One arginine in our target, the cell division protein ZapA, is met by a serine, a threonine and a glutamate of the starting binder, all at once. Every structure and outcome we discuss here comes from computation, with nothing measured.

Here is the target: MGQITVTVNQRPYVIACDDGQEAHLTRLARYVDQRVSQLVAAVGQAGEARLLLMVSLLLADELSEAYEQAKRLGSGMEPSSDEALARLLDRLSQRIETIAERMEQA

And here is the starting design, an 89-residue minibinder: SLATLLKVVSIILTGIEFALNRGERKISLWKTFYQIIENSGDDGDNKKKILKRIKKVIKKKKKDYKGLKKTAKKILKILVKLIKEALNN

A model of the two together, with the target as the first chain:
Amino acid sequence: MGQITVTVNQRPYVIACDDGQEAHLTRLARYVDQRVSQLVAAVGQAGEARLLLMVSLLLADELSEAYEQAKRLGSGMEPSSDEALARLLDRLSQRIETIAERMEQA
Amino acid sequence: SLATLLKVVSIILTGIEFALNRGERKISLWKTFYQIIENSGDDGDNKKKILKRIKKVIKKKKKDYKGLKKTAKKILKILVKLIKEALNN
């Protein structure tokens, strides 16, 4: 059982960890601290609890986005006939219309 | 070929959809940050200052999103033109 000291928003935290996990936890804490520092630079010191909540939401949103992208990369598609090509064209036309509608909204 | 063109168009549309969705979510998330600070029990000048800074971030992200929409509109016009030309040949 080891322990490390990490710094988040210039405050030290002593964390107990399993042997061999020190480098990993240090990298995670550095990543969190980087995001907190960016947030403080943008908005100022908002209090430790609120800053950590806001960073947690930022990271959760990024994770949700990465998860959604991984699901899309796992799907394959190949049109193999004129009928498949026509359906692809119809689908693309609908996507274009939907995107155009979004551009006209405030 | 037409099939190749439509595959490229699909990839580009996926990129546009992703960018627009991300931009909308970031604006919504920063509005949530505004509410977190506004609803805190803290009063005083520091809270007011932070809220003003968050509003500036939201304003900048809305400006960036508006620019993104303009760029996407230009790309869509080009894609529609390319599809029409391919269908007419």

That arginine is the target's Arg95, and its partners, Ser10, Thr14 and Glu17, lie on the binder's first helix. This helix makes most of the contacts, and a second helix supplies others. Each variant is built on the best design so far, which we call the current lead.

The L29Y+R53F+Y65W variant is one to drop, predicted to bind far worse than the start. Beforehand, binder Leu29 rests on target Leu57 and Leu58, binder Arg53 lies against target Val43, and binder Tyr65 grazes target Arg102. Afterward, the binder cannot be placed reliably. The new rings may be too bulky, but we cannot single one out.

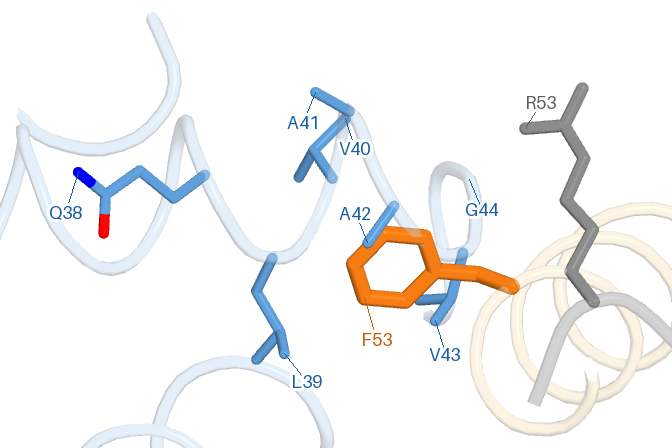
R53F laid onto the earlier design's pose, with the old side chain gray, the new one orange, and target residues Gln38 to Gly44 blue. Dashes in these pictures mark polar contacts in a single prediction; the text counts only contacts that most of the models share.

As a result of K7M, predicted affinity rises. Early in the binder's first helix, Lys7 forms a salt bridge with target Glu78. Methionine gives up the charge and settles against Met77, Glu78 and Pro79 of that target loop. A flexible, nonpolar chain plausibly gains more by covering this surface than the ion pair is worth. We carry K7M forward.

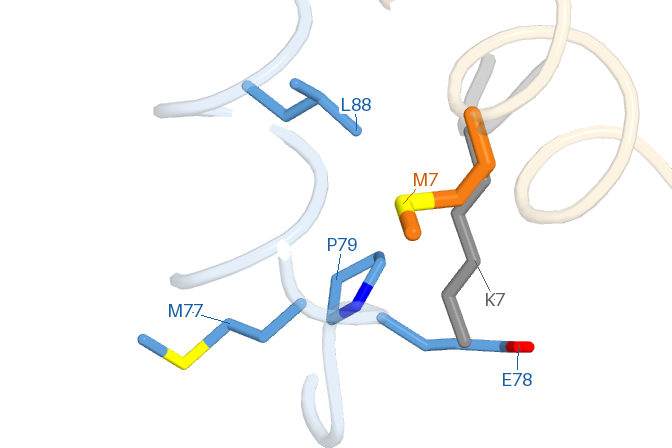
K7M beside target Met77, Glu78 and Pro79.

With L20W, modelled engagement of the target is reduced relative to the current lead. Leu20, midway along the binder's first helix, leans on target Arg102. Tryptophan also reaches target Met103, but binder Leu76 loses target Ile99 and Ala100. The large ring may be holding the second helix away.

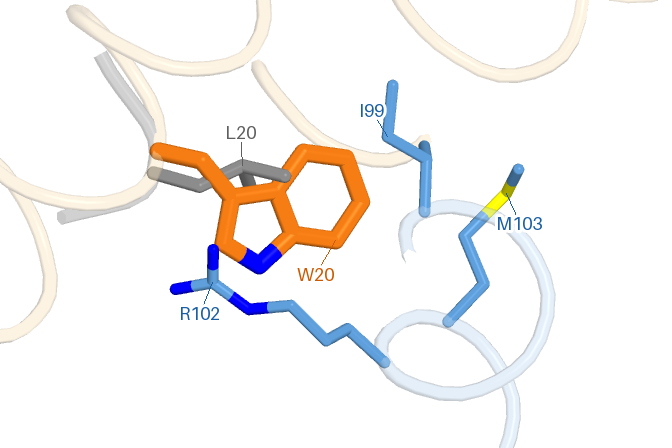
L20W with target Ile99, Arg102 and Met103.

In the presence of E17D, predicted binding appears diminished. Binder Glu17 pairs with target Arg95 and touches Ile99 nearby. Aspartate, one carbon shorter, keeps both and adds a salt bridge to target Arg102, so the contacts do not explain the loss.

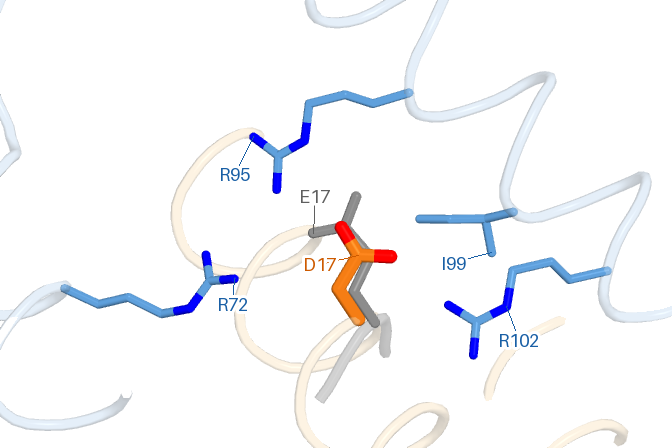
E17D among target Arg72, Arg95, Ile99 and Arg102.

The F18M variant should, by prediction, bind more tightly than the current lead. On the binder's first helix, Phe18 lies against target Glu65 and Gln69. Methionine lies against target Gln69 and Arg72, while binder Ala3 picks up target Pro79. A pliable chain may fit among these long polar residues better than a rigid ring. The current lead now carries K7M+F18M.

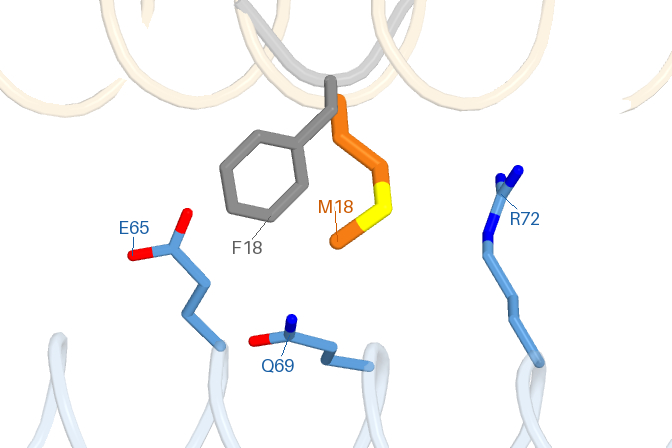
F18M near target Glu65, Gln69 and Arg72.

Our model suggests that I50L+R53M+I54V hinders recognition of the target. All three edits sit on the second helix, and all three new side chains touch target Val43. However, methionine cannot replace the hydrogen bonds that binder Arg53 makes, in the current lead, to the backbone of target Ala41 and Ala42. That could be the cost, although the edits come together and contacts shift elsewhere too.

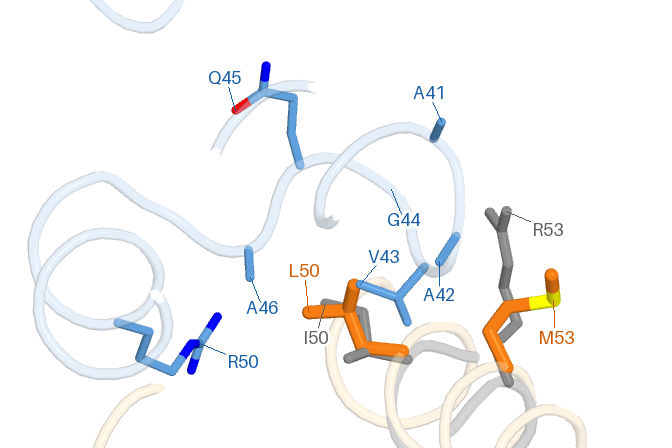
I50L+R53M facing target Ala41 to Ala46 and Arg50.

The N46L variant is expected to bind worse, and we set it aside. Asn46, early in the binder's second helix, hydrogen bonds to the backbone of Gln45 in a target loop. Leucine is similar in size but has no polar group, and only brushes that residue. Binder Ala3 also loses target Pro79.

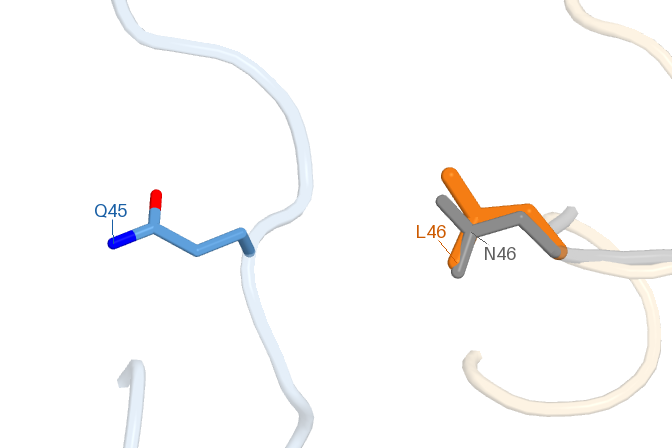
N46L next to target Gln45.

As a result of N46I, computed affinity falls. Isoleucine branches closer to the backbone than leucine, yet it likewise trades the hydrogen bond to target Gln45 for a glancing touch. Two nonpolar shapes giving the same answer suggest that the bond itself matters.

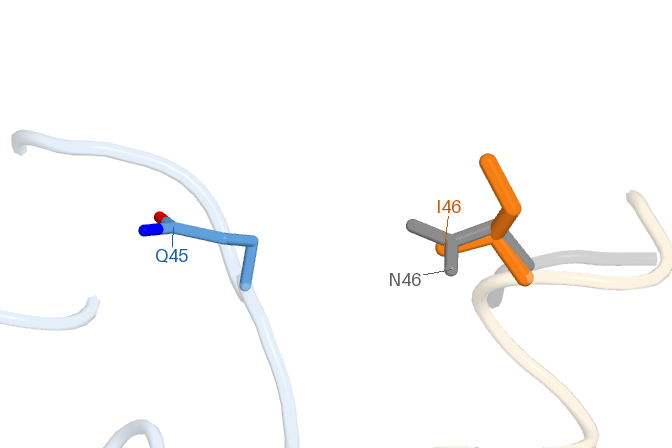
N46I next to target Gln45.

With N21Q+L29E+A72I, predicted engagement is reduced. Binder residue 21 switches its hydrogen bond from target Arg102 to Glu68, and binder Ile72, on the second helix, meets target Met103 more fully than alanine does. Binder Glu29 brings a negative charge close to target Asp61, which loses its salbridge partner, binder Lys26. Repulsion is a reasonable suspect, though it is not tested alone.

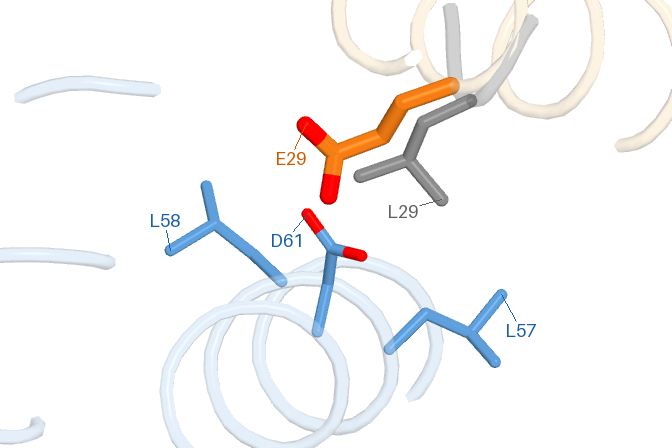
L29E with target Leu57, Leu58 and Asp61.

In the presence of L20W, now on the lead containing Met18, modelled binding appears greatly diminished. Again the tryptophan spans target Arg102 and Met103, and again binder Leu76 parts from target Ile99. The repeat supports the idea that bulk here disturbs neighboring packing.

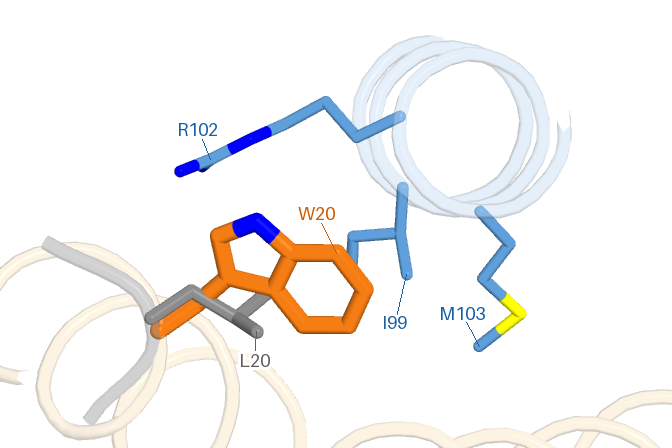
L20W beside target Ile99, Arg102 and Met103.

The E17F+N21E+F33T variant is expected to bind far less tightly than the current lead, and it yields no trustworthy bound arrangement. These first-helix edits remove the charge that pairs binder Glu17 with target Arg72 and Arg95, alter a partner of target Arg102, and take the binder's Phe33 ring off target Met54, Leu57 and Leu58. Losing charge pairing and hydrophobic cover together may be too much.

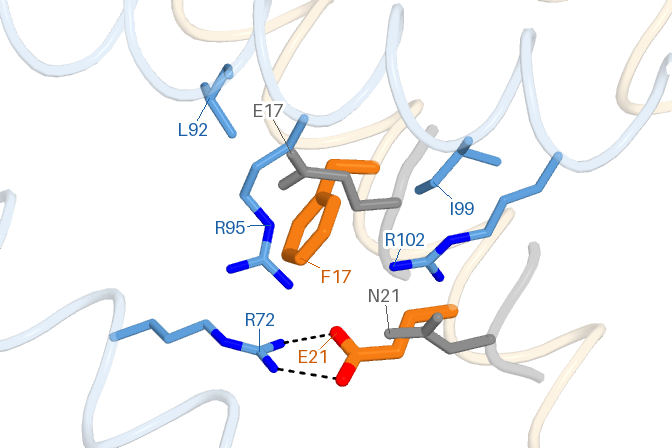
E17F+N21E with target Arg72, Arg95, Ile99 and Arg102.

Our model suggests that I36R severely hinders recognition. Ile36, late in the binder's first helix, nestles against target Arg50 and Leu53. Arginine finds no lasting contact, and the binder's Leu29, Ser40 and Asn46 each lose an interaction, although its Trp30 gains target Met54. A positive charge probably sits poorly between a leucine and another arginine.

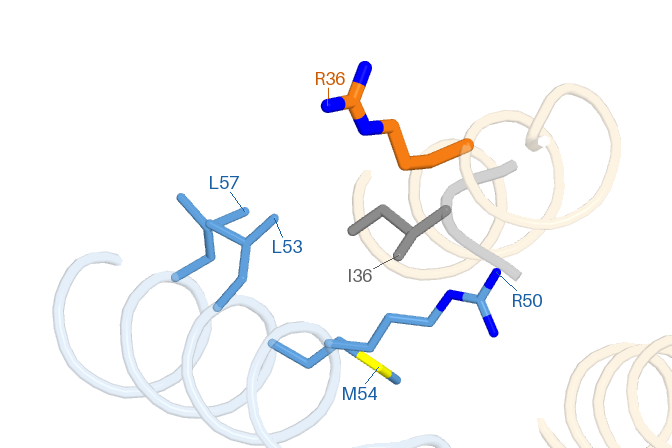
I36R near target Arg50, Leu53, Met54 and Leu57.

The I37Y+R53W+K69F variant is dropped, with far worse predicted binding. In the current lead, binder Ile37 touches target Arg50, while the binder's Arg53 and Lys69 hydrogen bond to target backbone, the former at Ala41 and Ala42, the latter at Gln105. Aromatic replacements are unlikely to preserve those bonds, but the variant's placement is too uncertain to check.

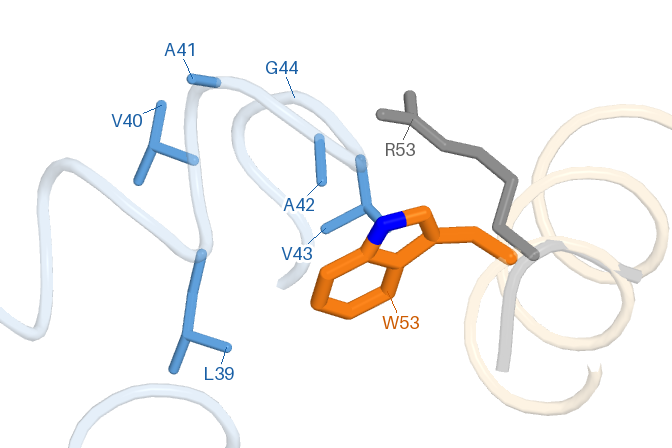
R53W alongside target Leu39 to Gly44.

As a result of E24L+R25Y+K69E, much predicted affinity is lost. On the first helix, binder Glu24 gives up its salt bridge to target Arg102, and binder Arg25 its bridges to target Asp61 and Glu65. Their replacements hardly reach the target. On the second, binder Glu69 still touches target Met103 but lacks lysine's backbone bond to target Gln105. These polar losses probably add up, in shares we cannot separate.

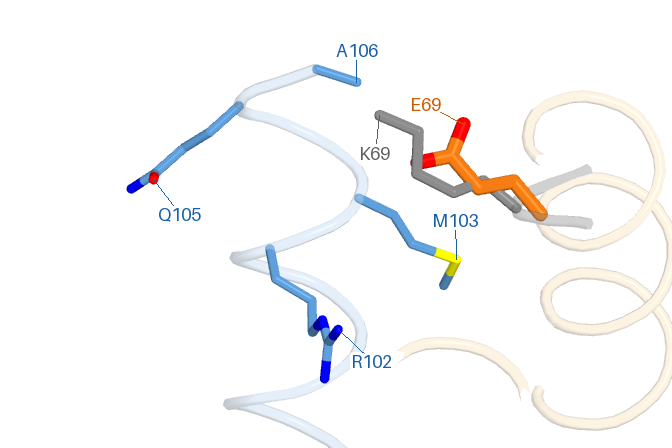
K69E near target Arg102, Met103, Gln105 and Ala106.

With T14V+E17D+L29M, computed engagement is sharply reduced. Binder Met29 keeps leucine's contacts, and binder Asp17 adds bonds to target Arg102. Valine, however, lacks the hydroxyl through which binder Thr14 holds target Arg95. Binder Ser10 lets go of that arginine too, and binder Val9 leaves target Leu92. Unravelling this network may explain the result, but remember that E17D is unfavorable even alone.

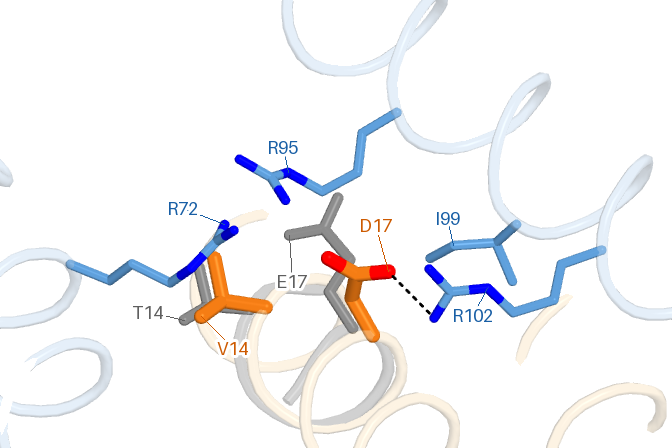
T14V+E17D among target Arg72, Arg95, Ile99 and Arg102.

In the presence of N21D+W30Y+I37E, predicted binding appears enhanced. Along the first helix, binder Asp21 turns a hydrogen bond with target Arg102 into a salt bridge, and binder Glu37 replaces simple contact with target Arg50 by another. The smaller binder Tyr30 keeps target Leu39 and releases Val43, while binder Val57 gains target Ala42. Matching acids to arginines is an appealing explanation, though no edit earns the credit alone. All three join the current lead.

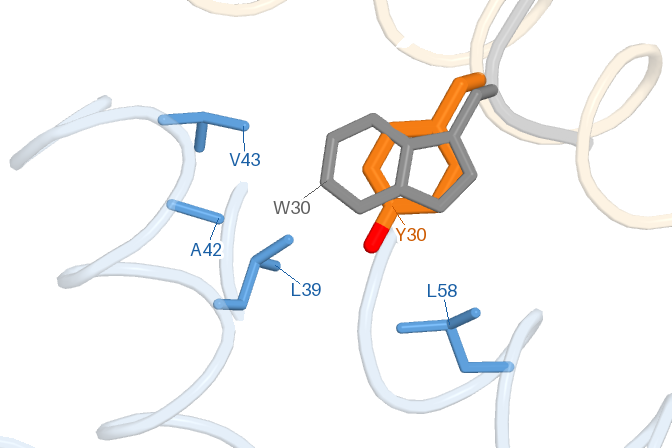
W30Y with target Leu39, Ala42, Val43 and Leu58.

The E37Y variant should, by prediction, bind less tightly than the current lead. Tyrosine lies against target Ala46 and Arg50 but forfeits the salt bridge, and binder Asn46 loses its backbone bond to target Gln45. Here a complementary charge seems to be worth more than a broad ring.

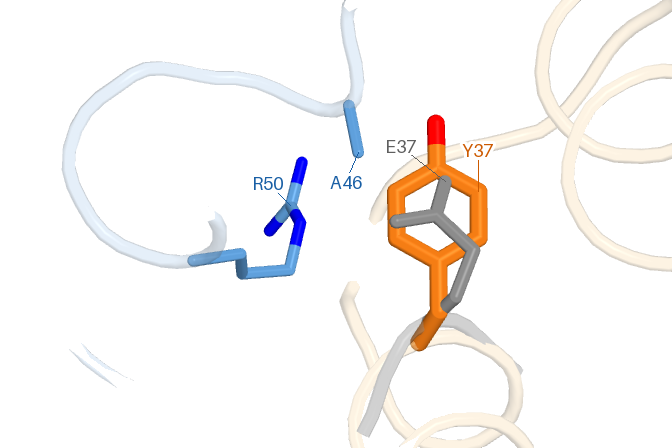
E37Y beside target Ala46 and Arg50.

Our model suggests that L29N hinders recognition. Binder Leu29 now rests against target Asp61. Asparagine hydrogen bonds to that aspartate and touches target Leu58, but the salt bridge from binder Lys26 to the same aspartate disappears. The new bond may come at the expense of a more useful one.

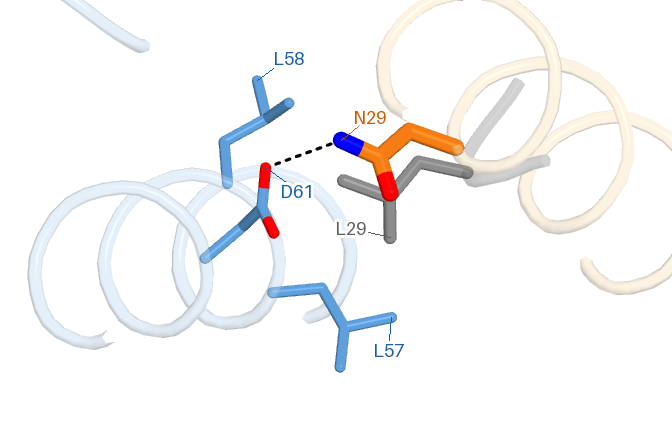
L29N with target Leu57, Leu58 and Asp61.

The best design overall, then, carries K7M+F18M+N21D+W30Y+I37E. It is predicted to bind far better than the start, and its interface is modelled with confidence.

Here is its sequence: SLATLLMVVSIILTGIEMALDRGERKISLYKTFYQIEENSGDDGDNKKKILKRIKKVIKKKKKDYKGLKKTAKKILKILVKLIKEALNN

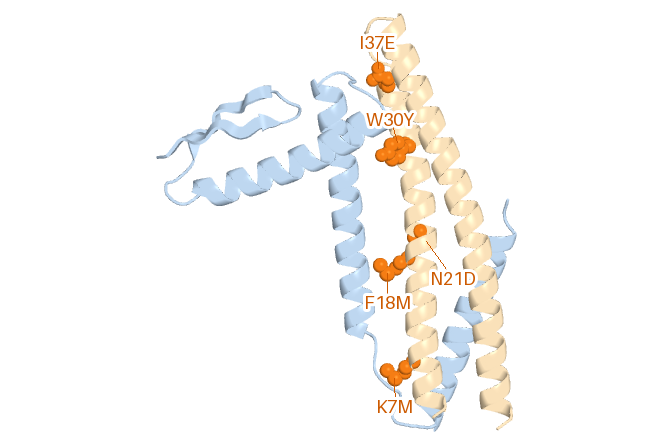
The whole final complex, with the target pale blue, the binder pale orange, and side chains that differ from the start as orange spheres.

So what does ZapA want from a binder? The predictions favor polar partners for its arginines: binder Ser10, Thr14 and Glu17 for target Arg95, acids at binder positions 21 and 24 for target Arg102, and acids at 37 and 42 for target Arg50. The target's acidic Asp61 and Glu65 are met by the binder's basic Arg22, Arg25 and Lys26, while binder Asn46, Arg53 and Lys69 hydrogen bond to target backbone. Among these, single edits support Glu17, Glu37 and Asn46 most directly.

For packing, the predictions favor flexible methionines at binder positions 7 and 18, leucines at 20 and 29, and isoleucine at 36, with binder Phe33 and Leu76 covering hydrophobic patches. They argue against tryptophan at binder position 20, a shorter acid at 17, arginine at 36 and nonpolar residues at 46, and they counsel caution whenever a new contact displaces one that a neighbor already makes.